The target was phosphoribosyl-AMP cyclohydrolase.

Target sequence: MAFDPASLTFDANGLIPAVAQDHATGEVLMMAWMNAEAVARTVETGCVTYWSRSRQAFWVKGETSGHVQRLIELRIDCDRDCLLLLIEQEGPACHTNRRSCFYTALREGEERIILDPMV

Starting nanobody, numbered sequentially rather than by an antibody scheme: EVQLVESGGGLVQAGGSLRLSCAASGFTYSRRVEYWYRQAPGKEREWVAAILLTGTIKYADSVKGRFTISRDNSKNTVYLQMNSLKPEDTAVYYCNVGEFRDYARAIYYWGQGTQVTVSS

Predicted structure:
Amino acid sequence: MAFDPASLTFDANGLIPAVAQDHATGEVLMMAWMNAEAVARTVETGCVTYWSRSRQAFWVKGETSGHVQRLIELRIDCDRDCLLLLIEQEGPACHTNRRSCFYTALREGEERIILDPMV
Amino acid sequence: EVQLVESGGGLVQAGGSLRLSCAASGFTYSRRVEYWYRQAPGKEREWVAAILLTGTIKYADSVKGRFTISRDNSKNTVYLQMNSLKPEDTAVYYCNVGEFRDYARAIYYWGQGTQVTVSS
Repeated sequence: MAFDPASLTFDANGLIPAVAQDHATGEVLMMAWMNAEAVARTVETGCVTYWSRSRQAFWVKGETSGHVQRLIELRIDCDRDCLLLLIEQEGPACHTNRRSCFYTALREGEERIILDPMV
Repeated sequence: EVQLVESGGGLVQAGGSLRLSCAASGFTYSRRVEYWYRQAPGKEREWVAAILLTGTIKYADSVKGRFTISRDNSKNTVYLQMNSLKPEDTAVYYCNVGEFRDYARAIYYWGQGTQVTVSS
């Protein structure tokens, strides 16, 4: 069956969450949002493209830093309202220069930074 | 068997030019994205240039206006023309190709790299 981005279940704002995961390690790197066109661009170009809610614009993760997210596989969850992006990405996925945006853990009742910026 | 073989690296003085080639063989599918990456000692590999599935060409800000990526489909070869080279361009340059076997599924391949050294 041919894939059609319109077949996804977008929220009331026309957005679907997308989780980026390191294909090789399984590490969850970040989450961001896509509208239908961002999904289409990701599949059509092979380079992950998100939709920025604050800027109301498309953005290609890593385009400026040199650490673009190269699509390995796009997976759709059981309710079709969330995407998993298996990707290859060299270097940091986070604007804080860390491998993952999930670098703050709640441990022993405190917030702890568990990932350091990459060199 | 997919093979990517880079060539054209070497030693060049600042301001000079080099043309890198990435000869490809063994692909089953024609939908491919082609990248050039580079890695300086002690750093992560970083993106330099790309030809996306749509044919759209993109460059990292650090090389815009100096580098040109191109493809010759008849020779199954991707090129990187590097002009106005600077010492900071010194790195091992890698060809990286994603072969898309169906809708939104790819396998990425790396070449072994070619050394570019720019002396002042």

All structures and changes in binding were predicted by computation, and none was confirmed by measurement.

The first design changed the binder's tyrosine 29 to serine in CDR1 and, modelled with the target, seemed no different as a binder. Neither side chain made lasting contact with the target. The starting design remained the baseline.

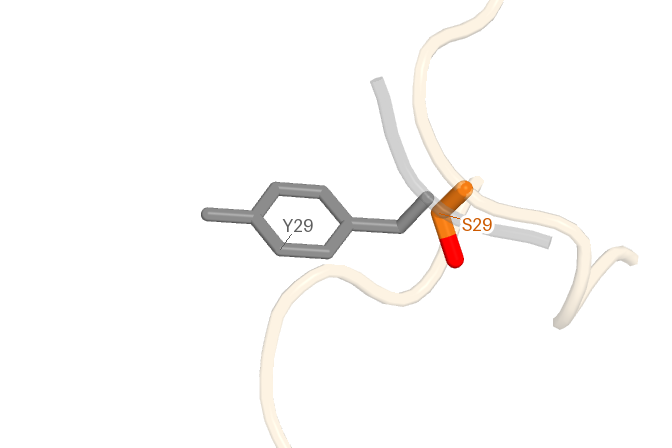
Tyrosine 29 to serine, with the old side chain gray and the new one orange; target residues, blue elsewhere, are too distant to appear. Throughout, dashed lines are the polar contacts of just the one model drawn; some don't hold up in repeat predictions, and the text doesn't count them.

Changing tyrosine 103 to phenylalanine in CDR3 was predicted to make binding far worse. Tyr103 had rested against target Phe3 and Val43, and the variant could not be placed reliably on the target. Only a hydroxyl was removed, and those contacts did not explain its importance.

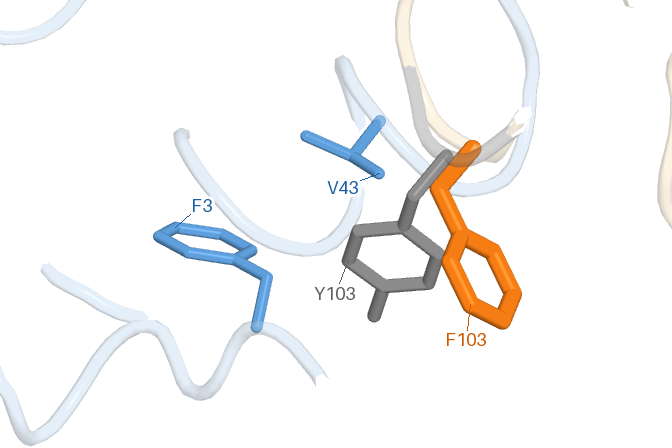
Tyrosine 103 to phenylalanine, with target Phe3 and Val43.

With lysine 58 to methionine in CDR2, the design ranked above the baseline in predicted binding. A salt bridge to target Glu63 gave way to packing against target Val60, and binder Asn96 gained packing against target Arg70. Exposed salt bridges compete with water, so a nonpolar contact may have been worth more here. This design became the baseline.

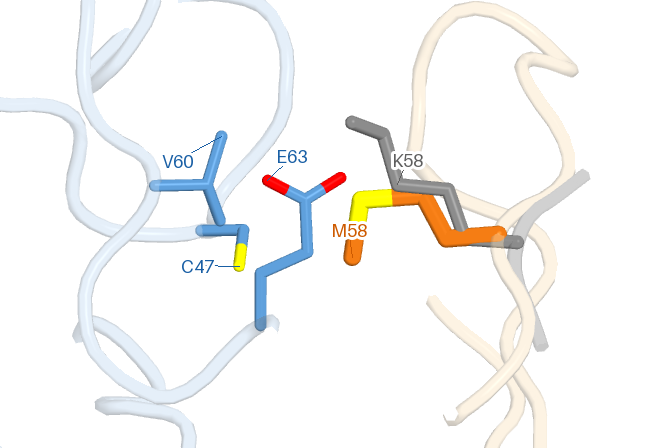
Lysine 58 to methionine, with target Cys47, Val60 and Glu63.

Mutating tyrosine 35 to tryptophan in CDR1 was a predicted step back from the baseline. The larger ring kept tyrosine's contact with target Arg70 and reached Val68, while a salt bridge and a hydrogen bond formed elsewhere. However, binder Met58, Asn96 and Trp110 lost their packing against target Val60, Arg70 and Glu90, respectively, suggesting that the bulk had shifted the interface.

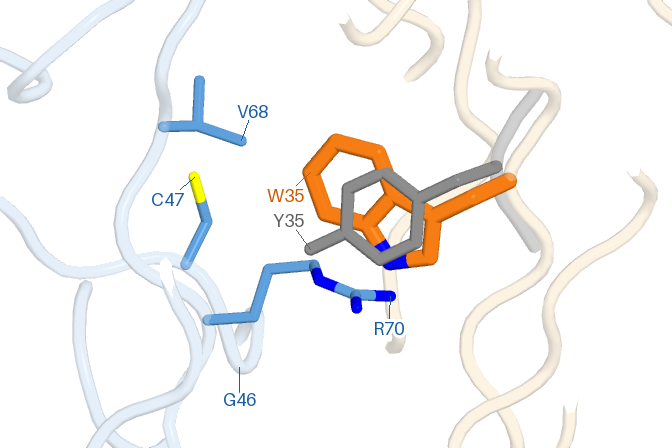
Tyrosine 35 to tryptophan, with target Val68 and Arg70.

For tyrosine 35 to proline, the computed verdict was greatly weakened binding, with no dependable model of the complex. Proline removed the ring that had lain against target Arg70. With its constrained backbone and missing amide hydrogen, it may also have disturbed the nanobody's fold.

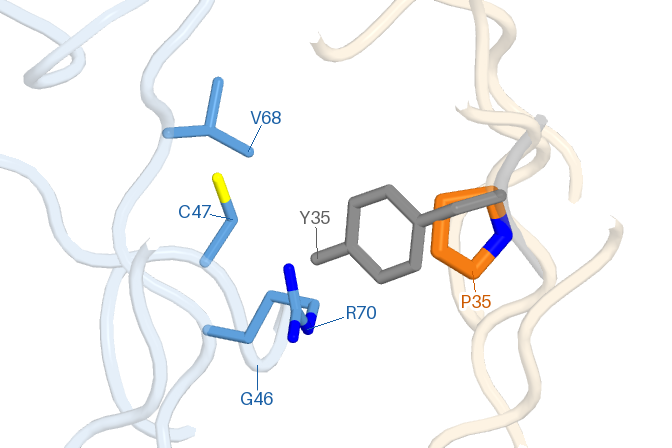
Tyrosine 35 to proline, overlaid on the baseline pose, with target Val68 and Arg70.

In the design carrying threonine 56 to serine in CDR2, predicted recognition of the target improved. Neither residue touched the target consistently, so the contacts left the gain unexplained. The mutation joined Met58 in the baseline.

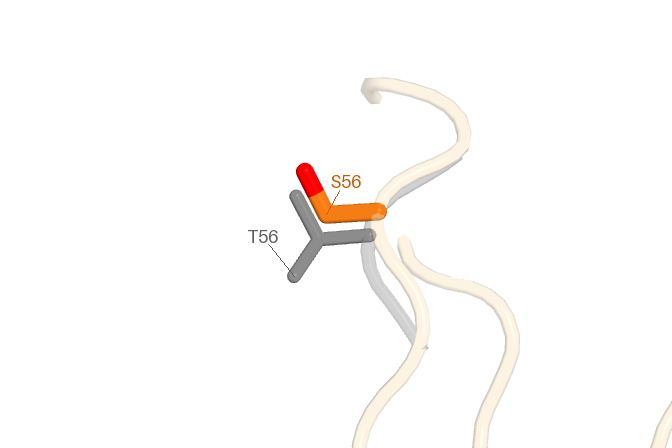
Threonine 56 to serine, with no target residue near enough to draw.

Tyrosine 35 to tryptophan, modelled again on this new baseline, appeared to give a far weaker binder. The ring again added target Val68 to its contact with Arg70, and binder Met58 and Asn96 again lost packing. Binder Thr54 also lost contact with target Thr45, and binder Glu44 approached the similarly charged target Glu90. Extra contact at one position apparently could not pay for disruption elsewhere.

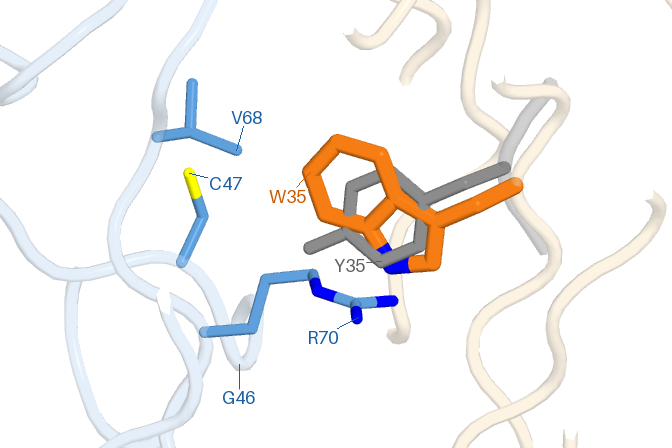
Tyrosine 35 to tryptophan, with target Gly46, Cys47, Val68 and Arg70.

Given phenylalanine 100 to tryptophan in CDR3, the nanobody was expected to bind worse. Trp100 kept the contact with target Gly46 and added Leu71, while binder Glu46 gained contact with target Gly66. These additions offered no clear reason for the decline.

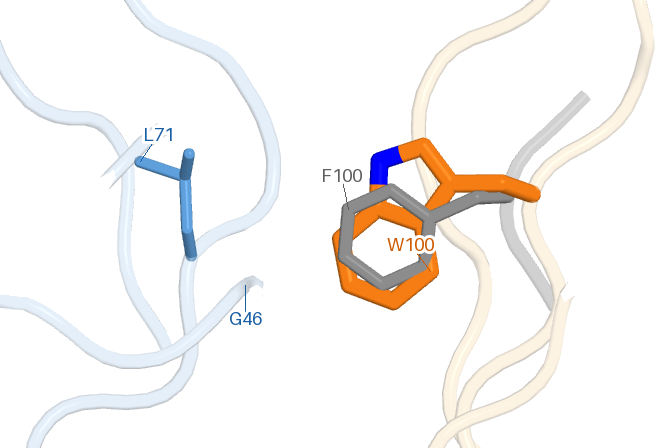
Phenylalanine 100 to tryptophan, with target Gly46 and Leu71.

With leucine 53 to methionine in CDR2, predicted binding stood about level with the baseline. Both residues lay against target Glu44 and Thr45 and formed a backbone hydrogen bond with Thr45, although binder Asn96 lost its packing against target Arg70. A bond between backbones can survive a side-chain swap, which may explain the tolerance. Leucine was retained.

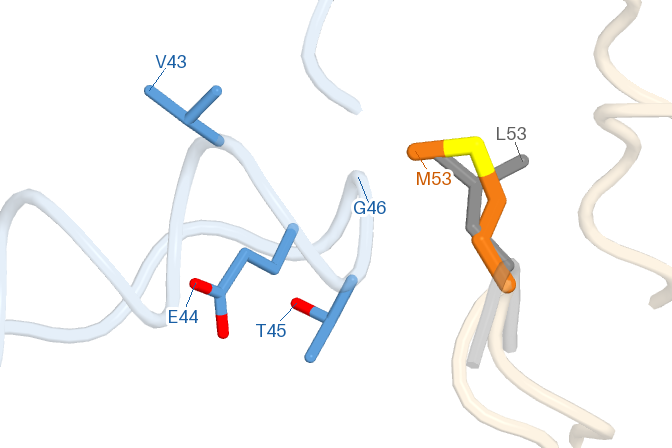
Leucine 53 to methionine, with target Glu44, Thr45 and Gly46.

Mutating tyrosine 108 to phenylalanine in CDR3 was a large predicted regression. Tyr108 had nestled among target Arg70, Leu71, Ile72 and Glu88, with a hydrogen bond to the Leu71 backbone. The variant had no convincing bound arrangement, suggesting that the hydroxyl had anchored the ring at this partly polar site.

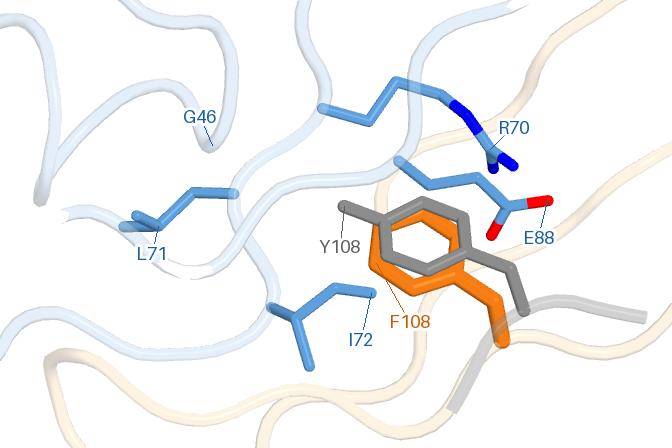
Tyrosine 108 to phenylalanine, with target Arg70, Leu71, Ile72 and Glu88.

For leucine 52 to phenylalanine in CDR2, the prediction was much weaker binding. Both residues touched target Thr45 and Cys47, but other contacts shifted. Binder Tyr103 and Ala104 regained contacts around target Val43 that the baseline had shed, while binder Thr54 and Arg105 lost packing against target Thr45 and Ile72, respectively. The rigid ring may have displaced the loops.

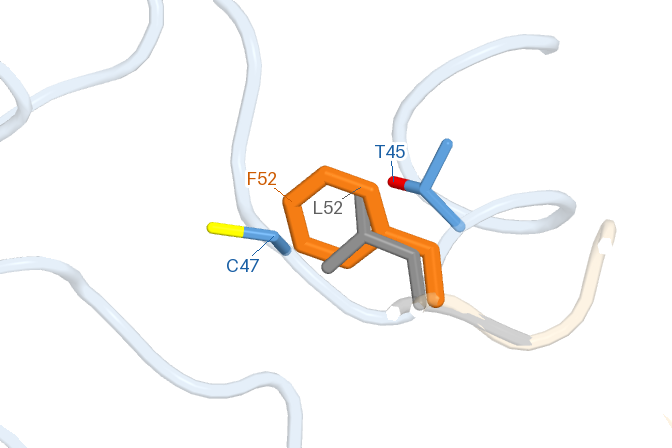
Leucine 52 to phenylalanine, with target Thr45 and Cys47.

In the design with valine 33 to glutamine in CDR1, computed recognition was far poorer than in the baseline. Valine had only grazed target Thr45, whereas glutamine pressed against Gly46 and hydrogen-bonded to the backbones of both. Binder Asn96 lost packing against target Arg70. The new bonds may not have repaid the cost of confining a longer polar side chain and stripping away its water.

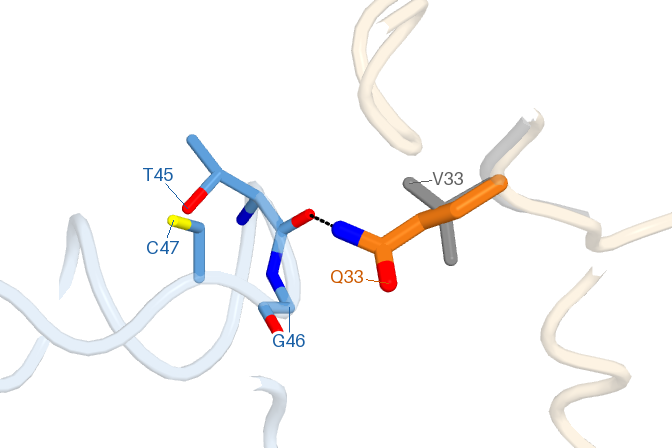
Valine 33 to glutamine, with target Thr45, Gly46 and Cys47.

Arginine 105 to tyrosine in CDR3, modelled in the complex, seemed to give a much weaker binder. Arginine had lain against target Ile72 and Glu73 and formed a salt bridge with Glu73, despite the nearby positive charge of target Arg75. Tyrosine kept only the packing against Glu73, and binder Arg45 and Ala106 also lost packing. Losing the charge pair probably contributed.

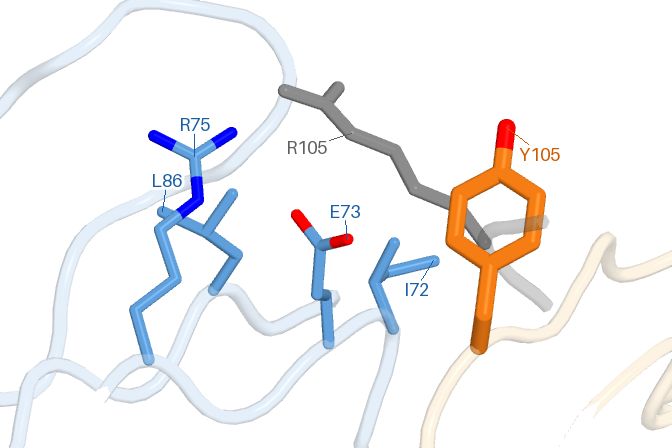
Arginine 105 to tyrosine, with target Ile72, Glu73 and Arg75.

Given threonine 54 to aspartate in CDR2, the nanobody was predicted to bind better. Threonine had sat against target Glu44 and Thr45, which aspartate merely brushed. The contacts did not account for the gain, particularly with a new negative charge near a glutamate. Asp54 was carried into the baseline.

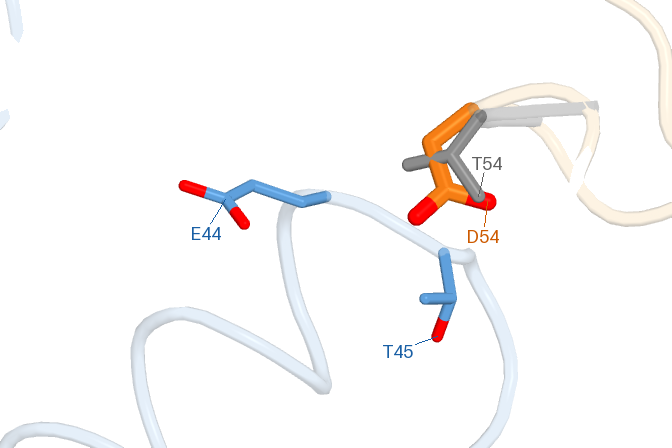
Threonine 54 to aspartate, with target Glu44 and Thr45.

With arginine 101 to leucine in CDR3, the design fell below the baseline in predicted binding. Neither residue had a persistent target contact, but binder Arg105 lost its salt bridge to target Glu73 and its packing against Ile72, and binder Leu53 parted from target Gly46. Arg101 may have helped indirectly by shaping the loop.

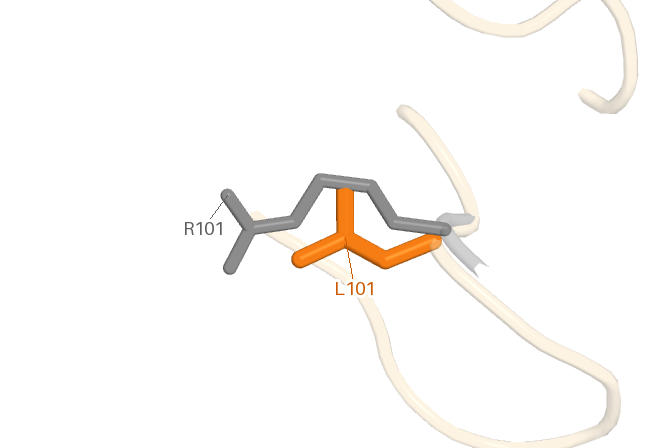
Arginine 101 to leucine, with no target residue near enough to draw.

Mutating phenylalanine 100 to methionine was a predicted setback. The ring's contact with target Gly46 gave way to a glancing touch on Leu71, and binder Leu53 also lost contact with Gly46. Since tryptophan had also fared worse, this site may suit a flat ring of moderate size against glycine's exposed backbone.

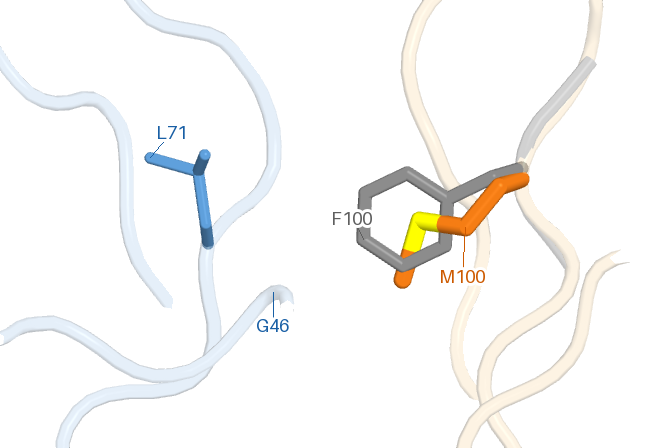
Phenylalanine 100 to methionine, with target Gly46 and Leu71.

The best design combined lysine 58 to methionine, threonine 56 to serine and threonine 54 to aspartate, all in CDR2. It was predicted to bind far better than the starting nanobody, and its interface was modelled with confidence.

Final sequence: EVQLVESGGGLVQAGGSLRLSCAASGFTYSRRVEYWYRQAPGKEREWVAAILLDGSIMYADSVKGRFTISRDNSKNTVYLQMNSLKPEDTAVYYCNVGEFRDYARAIYYWGQGTQVTVSS

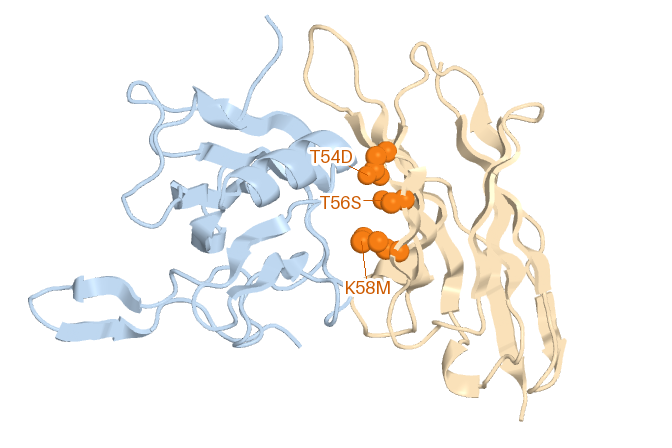
The whole final complex, with the target pale blue, the binder pale orange and the mutated side chains as orange spheres.

The predictions favored a binder that surrounded target Arg70 with Tyr35, Tyr37, Asn96 and Tyr108, combining aromatic packing with hydrogen bonds. Binder Trp47, Leu53 and Ala106 made backbone hydrogen bonds to target Gly66, Thr45 and Ile72, respectively, and framework Arg45 and Trp110 rested against target Glu90. Of these binder positions, only 35, 53 and 108 were varied.

On the binder, the models preferred tyrosine at 35 and 108, leucine at 52, leucine or methionine at 53, nonpolar methionine at 58, phenylalanine at 100 and positively charged arginine at 105. They also favored Asp54, Ser56, Arg101 and, where tested, Tyr103, although these made little or no contact in the final complex. They disfavored larger side chains at 33, 35, 52 and 100, proline at 35, removal of the hydroxyl at 103 or 108, and the uncharged replacements tried at 101 and 105.